Engineer: The target is a putative GAF sensor protein from Armatimonadota: MPGYNWSGVYRLEGDTLVLDEYVGAETDHTRIPVGRGVCGTAVAENKNQVVTDVRELSNYLACSAVTRSEIVVLIRDGERVLGQIDVDGHEVGAFDATDESFLERVAAVLAAHWD

The starting minibinder is: NNPVTDKQREEVYDIFAELLEEVEKEQGNKEIIKELLEKGKKIIKESEDTLELLEKMLDLLDELASKMKVSLKQLVRVILEIMYVAQ

A model of the two together, with the target as the first chain:
Amino acid sequence: MPGYNWSGVYRLEGDTLVLDEYVGAETDHTRIPVGRGVCGTAVAENKNQVVTDVRELSNYLACSAVTRSEIVVLIRDGERVLGQIDVDGHEVGAFDATDESFLERVAAVLAAHWD
Amino acid sequence: NNPVTDKQREEVYDIFAELLEEVEKEQGNKEIIKELLEKGKKIIKESEDTLELLEKMLDLLDELASKMKVSLKQLVRVILEIMYVAQ
Repeated sequence: MPGYNWSGVYRLEGDTLVLDEYVGAETDHTRIPVGRGVCGTAVAENKNQVVTDVRELSNYLACSAVTRSEIVVLIRDGERVLGQIDVDGHEVGAFDATDESFLERVAAVLAAHWD
Repeated sequence: NNPVTDKQREEVYDIFAELLEEVEKEQGNKEIIKELLEKGKKIIKESEDTLELLEKMLDLLDELASKMKVSLKQLVRVILEIMYVAQ
């Protein structure tokens, strides 16, 4: 997928998102509190996040100096949030509703096999 | 719809089983993973749309994971690599 420059899955463990597997550059954000950054906001608001330009956010947790856009899709079992898929792009506006729809299908597959 | 045929399904299942074995290794060989993903794409390539191809590959992985004892780590790793390589 064009613009999927970093992708990873976090597990929600208590009030903390814990990085599971990822593809892309190493990151220091292996544990993210609920409410912090785009990822923490997704859990706190119980809502996916589609961020066209991360530099317009006041609550941005800088994962990389080259990241310009981000999409976060929650992984759910019913109303319970299990974790999330986090994808970063190096270009502004890399993600739209088509990406959100695809990542929700990925999330459903992961939820079905969640251990 | 034009689903993957039974023969194509069997061929891709073998490829994905090999992928799961490769990603189970510490930092599996990315070139081998890429080659296996390209083989799978050739077998089920009935679309020039990358998204449609990814969705077909996702459906096959979901079915394979239902039939095998696959750890979440393995499944996540394969899916993320597919998304990364598909660009």

Analyst: All structures and binding effects here are computed, not measured.

Engineer: The first round makes the binder mutations Glu55Asp and Lys73Phe. They would impair recognition of the target. True?

Analyst: Not true; predicted recognition stays steady. In helix 3, the shorter Asp55 keeps the salt bridge to target Arg105 but no longer reaches Phe102. In helix 4, uncharged Phe73 gives up the salt bridges to target Asp20 and Glu21, though it still rests against Glu21. Neither mutation is kept.

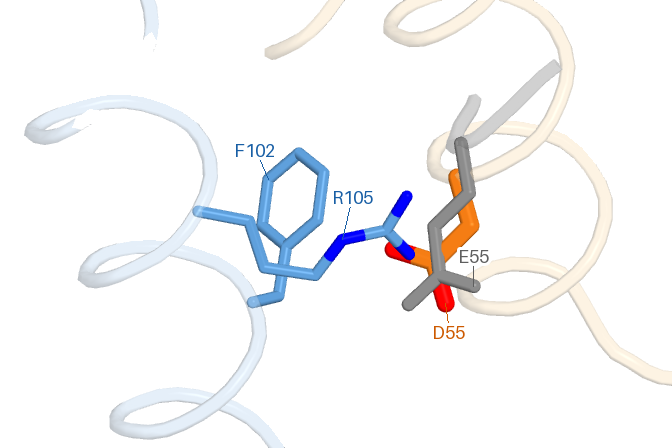
Glu55Asp beside target Phe102 and Arg105, with the old side chain gray, the new one orange and target residues blue. These views use one predicted model apiece and draw its polar contacts as dashes; the text goes by what most predictions agree on, which may be fewer bonds.

Engineer: Do Asn1Ser and Gln87Asn compromise recognition?

Analyst: No, predicted recognition improves, and both carry forward. Binder position 1 has no lasting target contact either way. At the other end, Gln87 lies against target Met1, whereas Asn87 only grazes Met1 and Pro2. These contacts don't explain the gain, and neither mutation can be credited alone.

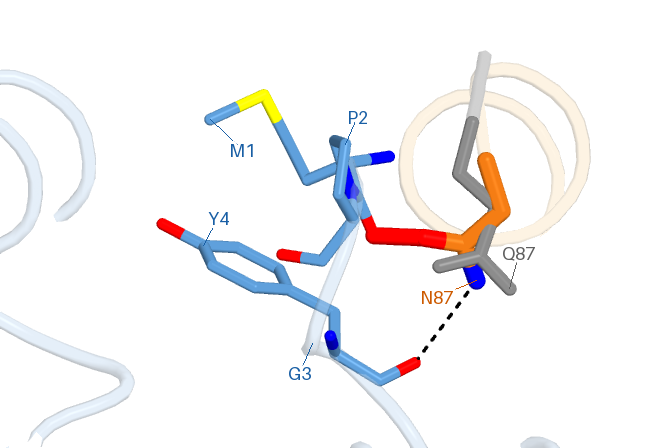
Gln87Asn near target Met1, Pro2, Gly3 and Tyr4.

Engineer: Would Ala65Ser with Lys73Arg bind any differently from the best design so far?

Analyst: Yes, more weakly in the predictions, so both are dropped. Ser65, in helix 3, meets target His113 as alanine does, and Arg73 preserves the salt bridge to target Glu21. Elsewhere, binder Leu72 loses target Asp115 and binder Leu80 loses target Val23, but the cause of the decline is unclear.

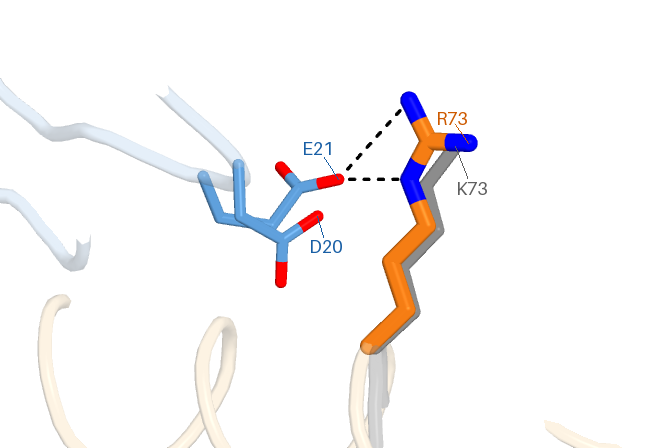
Lys73Arg with target Asp20 and Glu21.

Engineer: What happens to binding with Leu72Ile and Asn87Gln?

Analyst: Predicted binding stays about level. In helix 4, Ile72 keeps target Trp114 and trades Asp115 for Leu110. The restored Gln87 touches target Met1 and hydrogen-bonds to the backbone of target Tyr4. The new contacts bring no net advantage, and the best design so far stands.

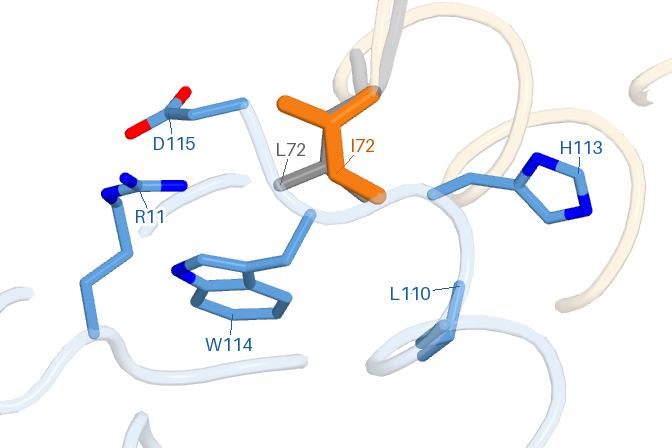
Leu72Ile among target Leu110, His113, Trp114 and Asp115.

Engineer: Explain what Leu72Ala and Ile79Phe do to binding.

Analyst: They impair predicted binding and are discarded. Ala72 retains target Trp114 but loses Asp115. Further along helix 4, Phe79 keeps target Val106 and exchanges Leu110 for Phe102, while binder Leu80 loses target Val23. A gap at position 72 or crowding at 79 could be responsible.

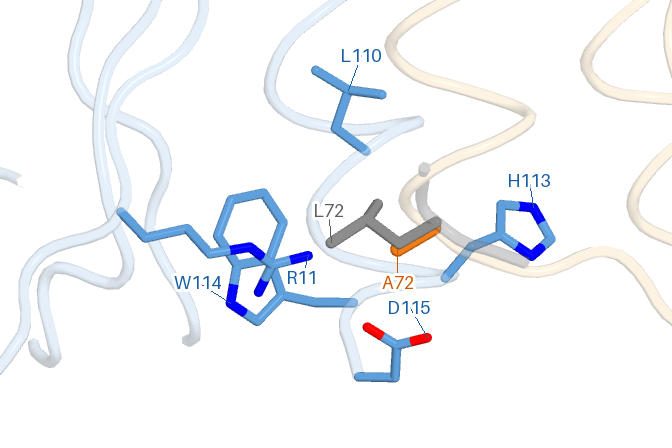
Leu72Ala among target Leu110, His113, Trp114 and Asp115.

Engineer: Should Ala86Leu go into affinity maturation?

Analyst: Yes; it is predicted to boost binding, and it joins Ser1 and Asn87 in the best design so far. At the end of helix 4, Ala86 only brushes target Met1, and Leu86 has no stable target contact. Binder Met83 even loses its backbone hydrogen bond to target Met1, so the contacts leave this gain unexplained.

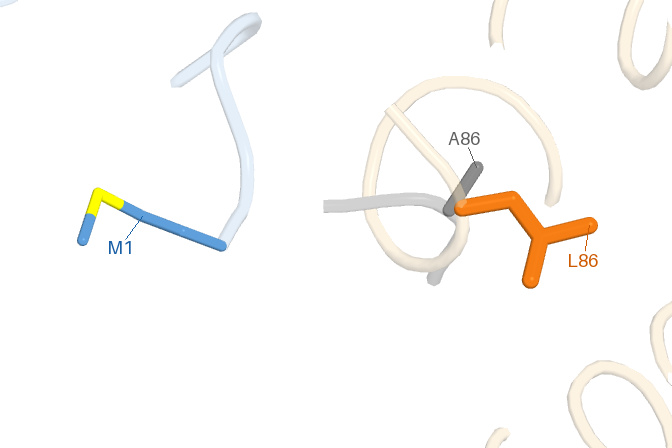
Ala86Leu near target Met1.

Engineer: Glu81Leu would impair recognition. True?

Analyst: True, predicted recognition is impaired, so Glu81 stays. Both side chains lie against target Val23 from helix 4, which offers no explanation. Perhaps glutamate's charge suits a partly exposed position better than a hydrophobic group does.

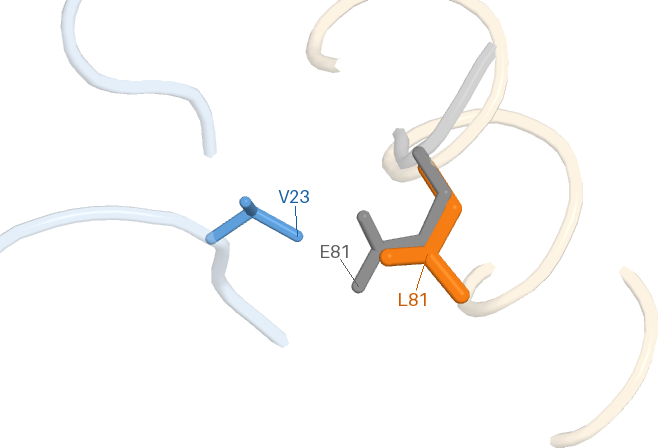
Glu81Leu beside target Val23.

Engineer: Do Leu58Val and Leu72Thr compromise recognition?

Analyst: No, modelled recognition is essentially unaffected. In helix 3, Leu58 meets target Arg105, Val106 and Val109, while Val58 meets Phe102 and Val106. Thr72 stays against target Trp114 and adds hydrogen bonds to Asp115 and the His113 backbone. The target's chain end seems able to accommodate a small polar partner, but neither mutation is adopted.

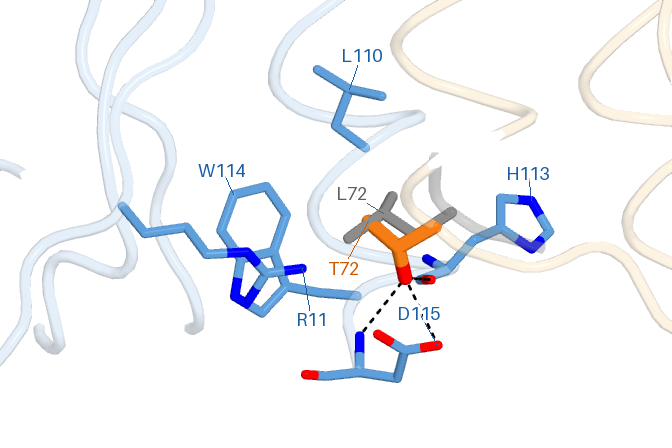
Leu72Thr with target His113, Trp114 and Asp115.

Engineer: Would Glu81Gln with Met83Arg bind any differently from the best design so far?

Analyst: Yes, far more weakly by prediction, and both are rejected. Gln81 only skims target Val23. Met83, in helix 4, nestles among target Tyr4, Phe102 and Leu103; Arg83 keeps only Tyr4 of these and forms a salt bridge to target Asp99. Binder Lys73 also loses its salt bridges. Placing a charge in a hydrophobic patch is a plausible cause, though this round cannot separate the mutations.

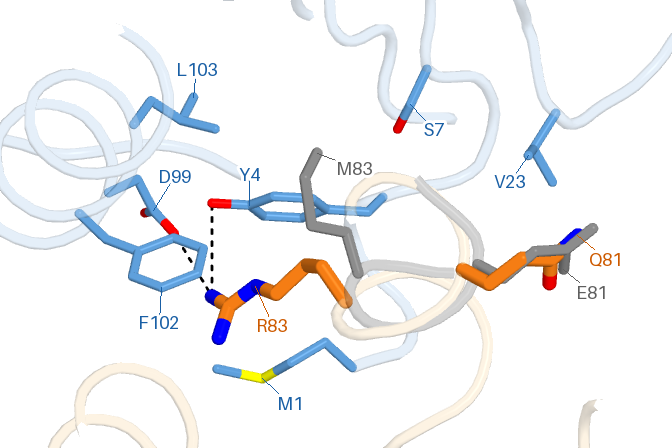
Met83Arg and Glu81Gln with target Tyr4, Val23, Asp99, Phe102 and Leu103.

Engineer: What happens when the binder carries Glu10Lys?

Analyst: Binding is expected to deteriorate, so Glu10 remains. This helix 1 position makes no persistent target contact with either side chain. Reversing its charge might disturb the binder's own fold or its longer-range electrostatics, but the contacts give no answer.

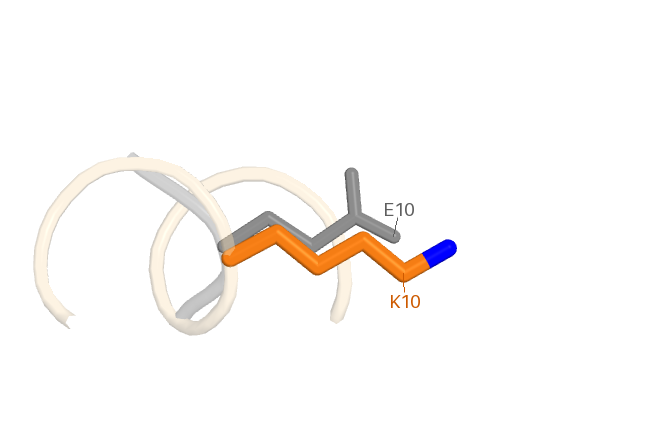
Glu10Lys, with no target residue close enough to be drawn.

Engineer: Explain what Leu80Phe does to binding.

Analyst: It impairs computed binding and is not kept. From helix 4, Leu80 sits on the target's strands at Ser7, Gly8, Glu21, Tyr22 and Val23. Phe80 reaches target Val9 and Ile85 but leaves Glu21 and Tyr22, and binder Lys73 loses its salt bridges. The larger, rigid ring may shift how the helix lies on the sheet.

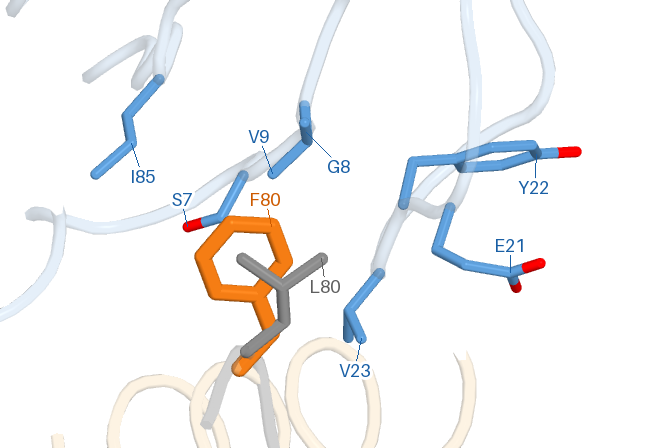
Leu80Phe with target Ser7, Gly8, Val9, Glu21, Tyr22, Val23 and Ile85.

Engineer: Should Met83Arg alone go into affinity maturation?

Analyst: No; it is predicted to undermine binding severely. Arg83 again touches target Tyr4 while losing Phe102 and Leu103. This mutation is therefore enough for a large loss without Glu81Gln, probably because methionine's flexible, nonpolar chain suits a patch where arginine's charge is hard to bury.

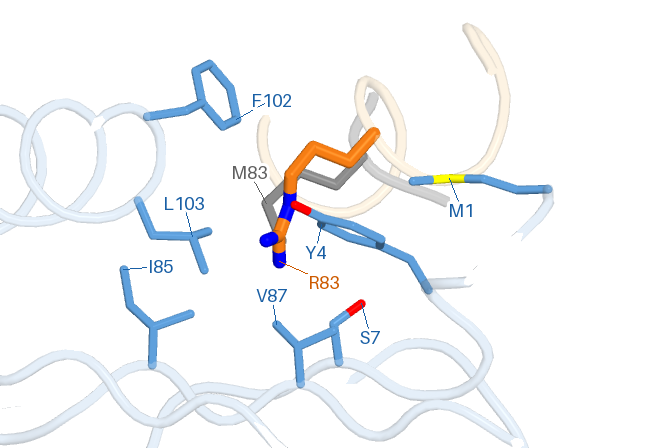
Met83Arg among target Tyr4, Ile85, Val87, Phe102 and Leu103.

Engineer: Leu58Val on its own would impair recognition. True?

Analyst: Not true; computed recognition holds steady. Val58 again keeps target Val106 and swaps Arg105 and Val109 for Phe102. A smaller aliphatic side chain apparently serves about as well against this target helix. With nothing gained, Leu58 stays.

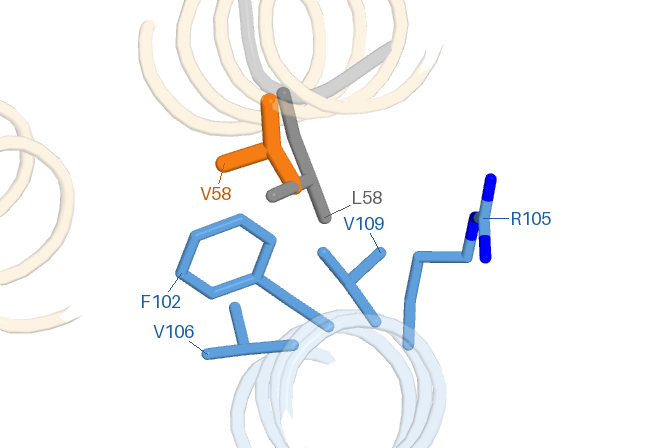
Leu58Val with target Phe102, Arg105, Val106 and Val109.

Engineer: Do Leu58Phe and Glu81Lys compromise recognition?

Analyst: Yes, predicted recognition is badly compromised, and neither is retained. Phe58 meets target Phe102 and Val106, losing Arg105 and Val109, while Lys81 scarcely reaches target Val23. Binder Val76 also loses target Leu110. Since valine at 58 is tolerated with the same partners, the ring's bulk, the charge reversal at 81 or both may be to blame.

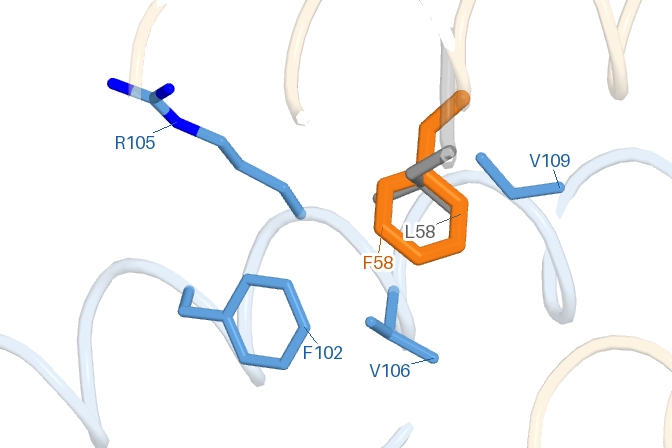
Leu58Phe with target Phe102, Arg105, Val106 and Val109.

Engineer: Would Lys73Phe with Leu80Ala bind any differently from the best design so far?

Analyst: Yes, modelled binding is weaker, so both are set aside. Phe73 touches target Glu21 but cannot form lysine's salt bridges. Of leucine's partners on the strands, Ala80 keeps only target Val23. Lys73Phe is tolerated in the first round, which points toward the lost leucine, although the surrounding sequence differs there.

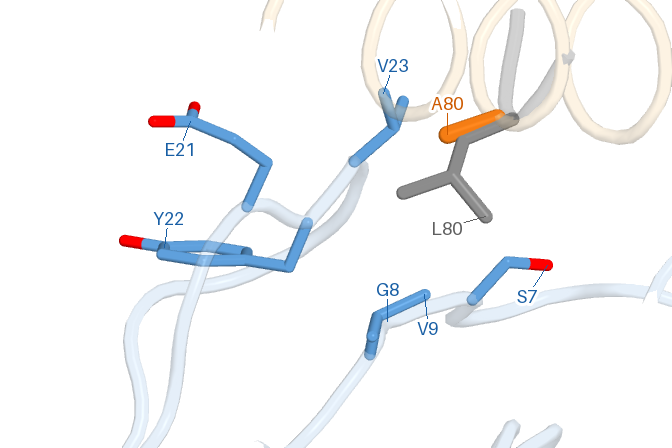
Leu80Ala with target Ser7, Gly8, Glu21, Tyr22 and Val23.

Engineer: What happens to binding with Leu54Val?

Analyst: It is expected to stay level. In helix 3, Val54 keeps leucine's contact with target Phe102 and adds Met1, and binder Met83 regains its backbone hydrogen bond to target Met1. Engaging that chain end seems to add little, and Leu54 remains.

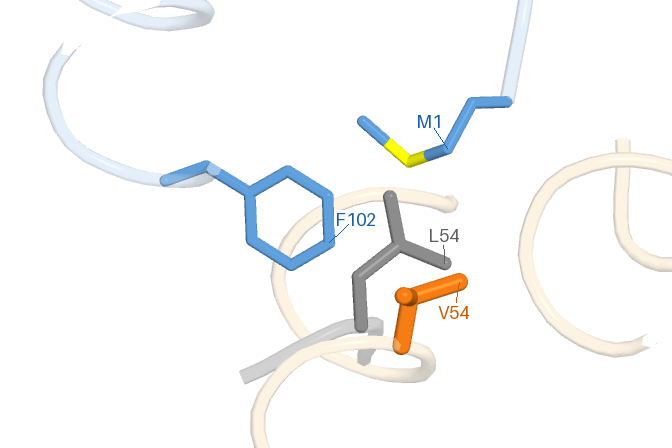
Leu54Val beside target Met1 and Phe102.

Engineer: Which design is best overall?

Analyst: The one carrying Asn1Ser, Ala86Leu and Gln87Asn. It is predicted to bind far better than the start, with a confidently modelled interface: SNPVTDKQREEVYDIFAELLEEVEKEQGNKEIIKELLEKGKKIIKESEDTLELLEKMLDLLDELASKMKVSLKQLVRVILEIMYVLN

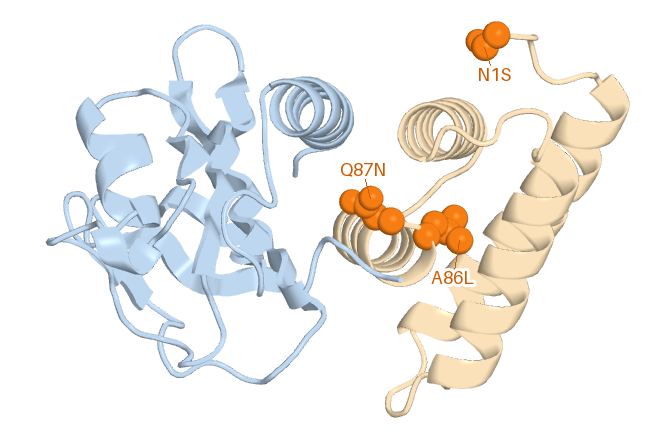
The final complex, with the target pale blue, the binder pale orange and the side chains that differ from the start as orange spheres.

Engineer: What does this target want from a binder?

Analyst: The predictions favor a hydrophobic face on helices 3 and 4, bordered by charges. The clearest preferences are nonpolar Met83 against target Tyr4, Phe102 and Leu103, and medium-sized, aliphatic Leu80 on the target's strands. Binder Leu51, Leu54, Leu58, Leu75, Val76 and Ile79 line the target helix, with valine tolerated at 54 or 58, and Leu72 covers target Trp114.

Around that face, binder Lys73 pairs with target Asp20 and Glu21, binder Arg77 with target Glu21, and binder Asp59 with target Arg105, though the lysine appears replaceable. The predictions also favor glutamate at binder positions 10 and 81, Leu86, and Ser1 together with Asn87, for reasons the contacts don't reveal.

They argue against arginine at 83 above all, and against phenylalanine at 80, leucine at 81 and lysine at 10. Alanine at 80, phenylalanine at 58 or 79 and lysine at 81 are also suspect, though each appears only alongside another mutation.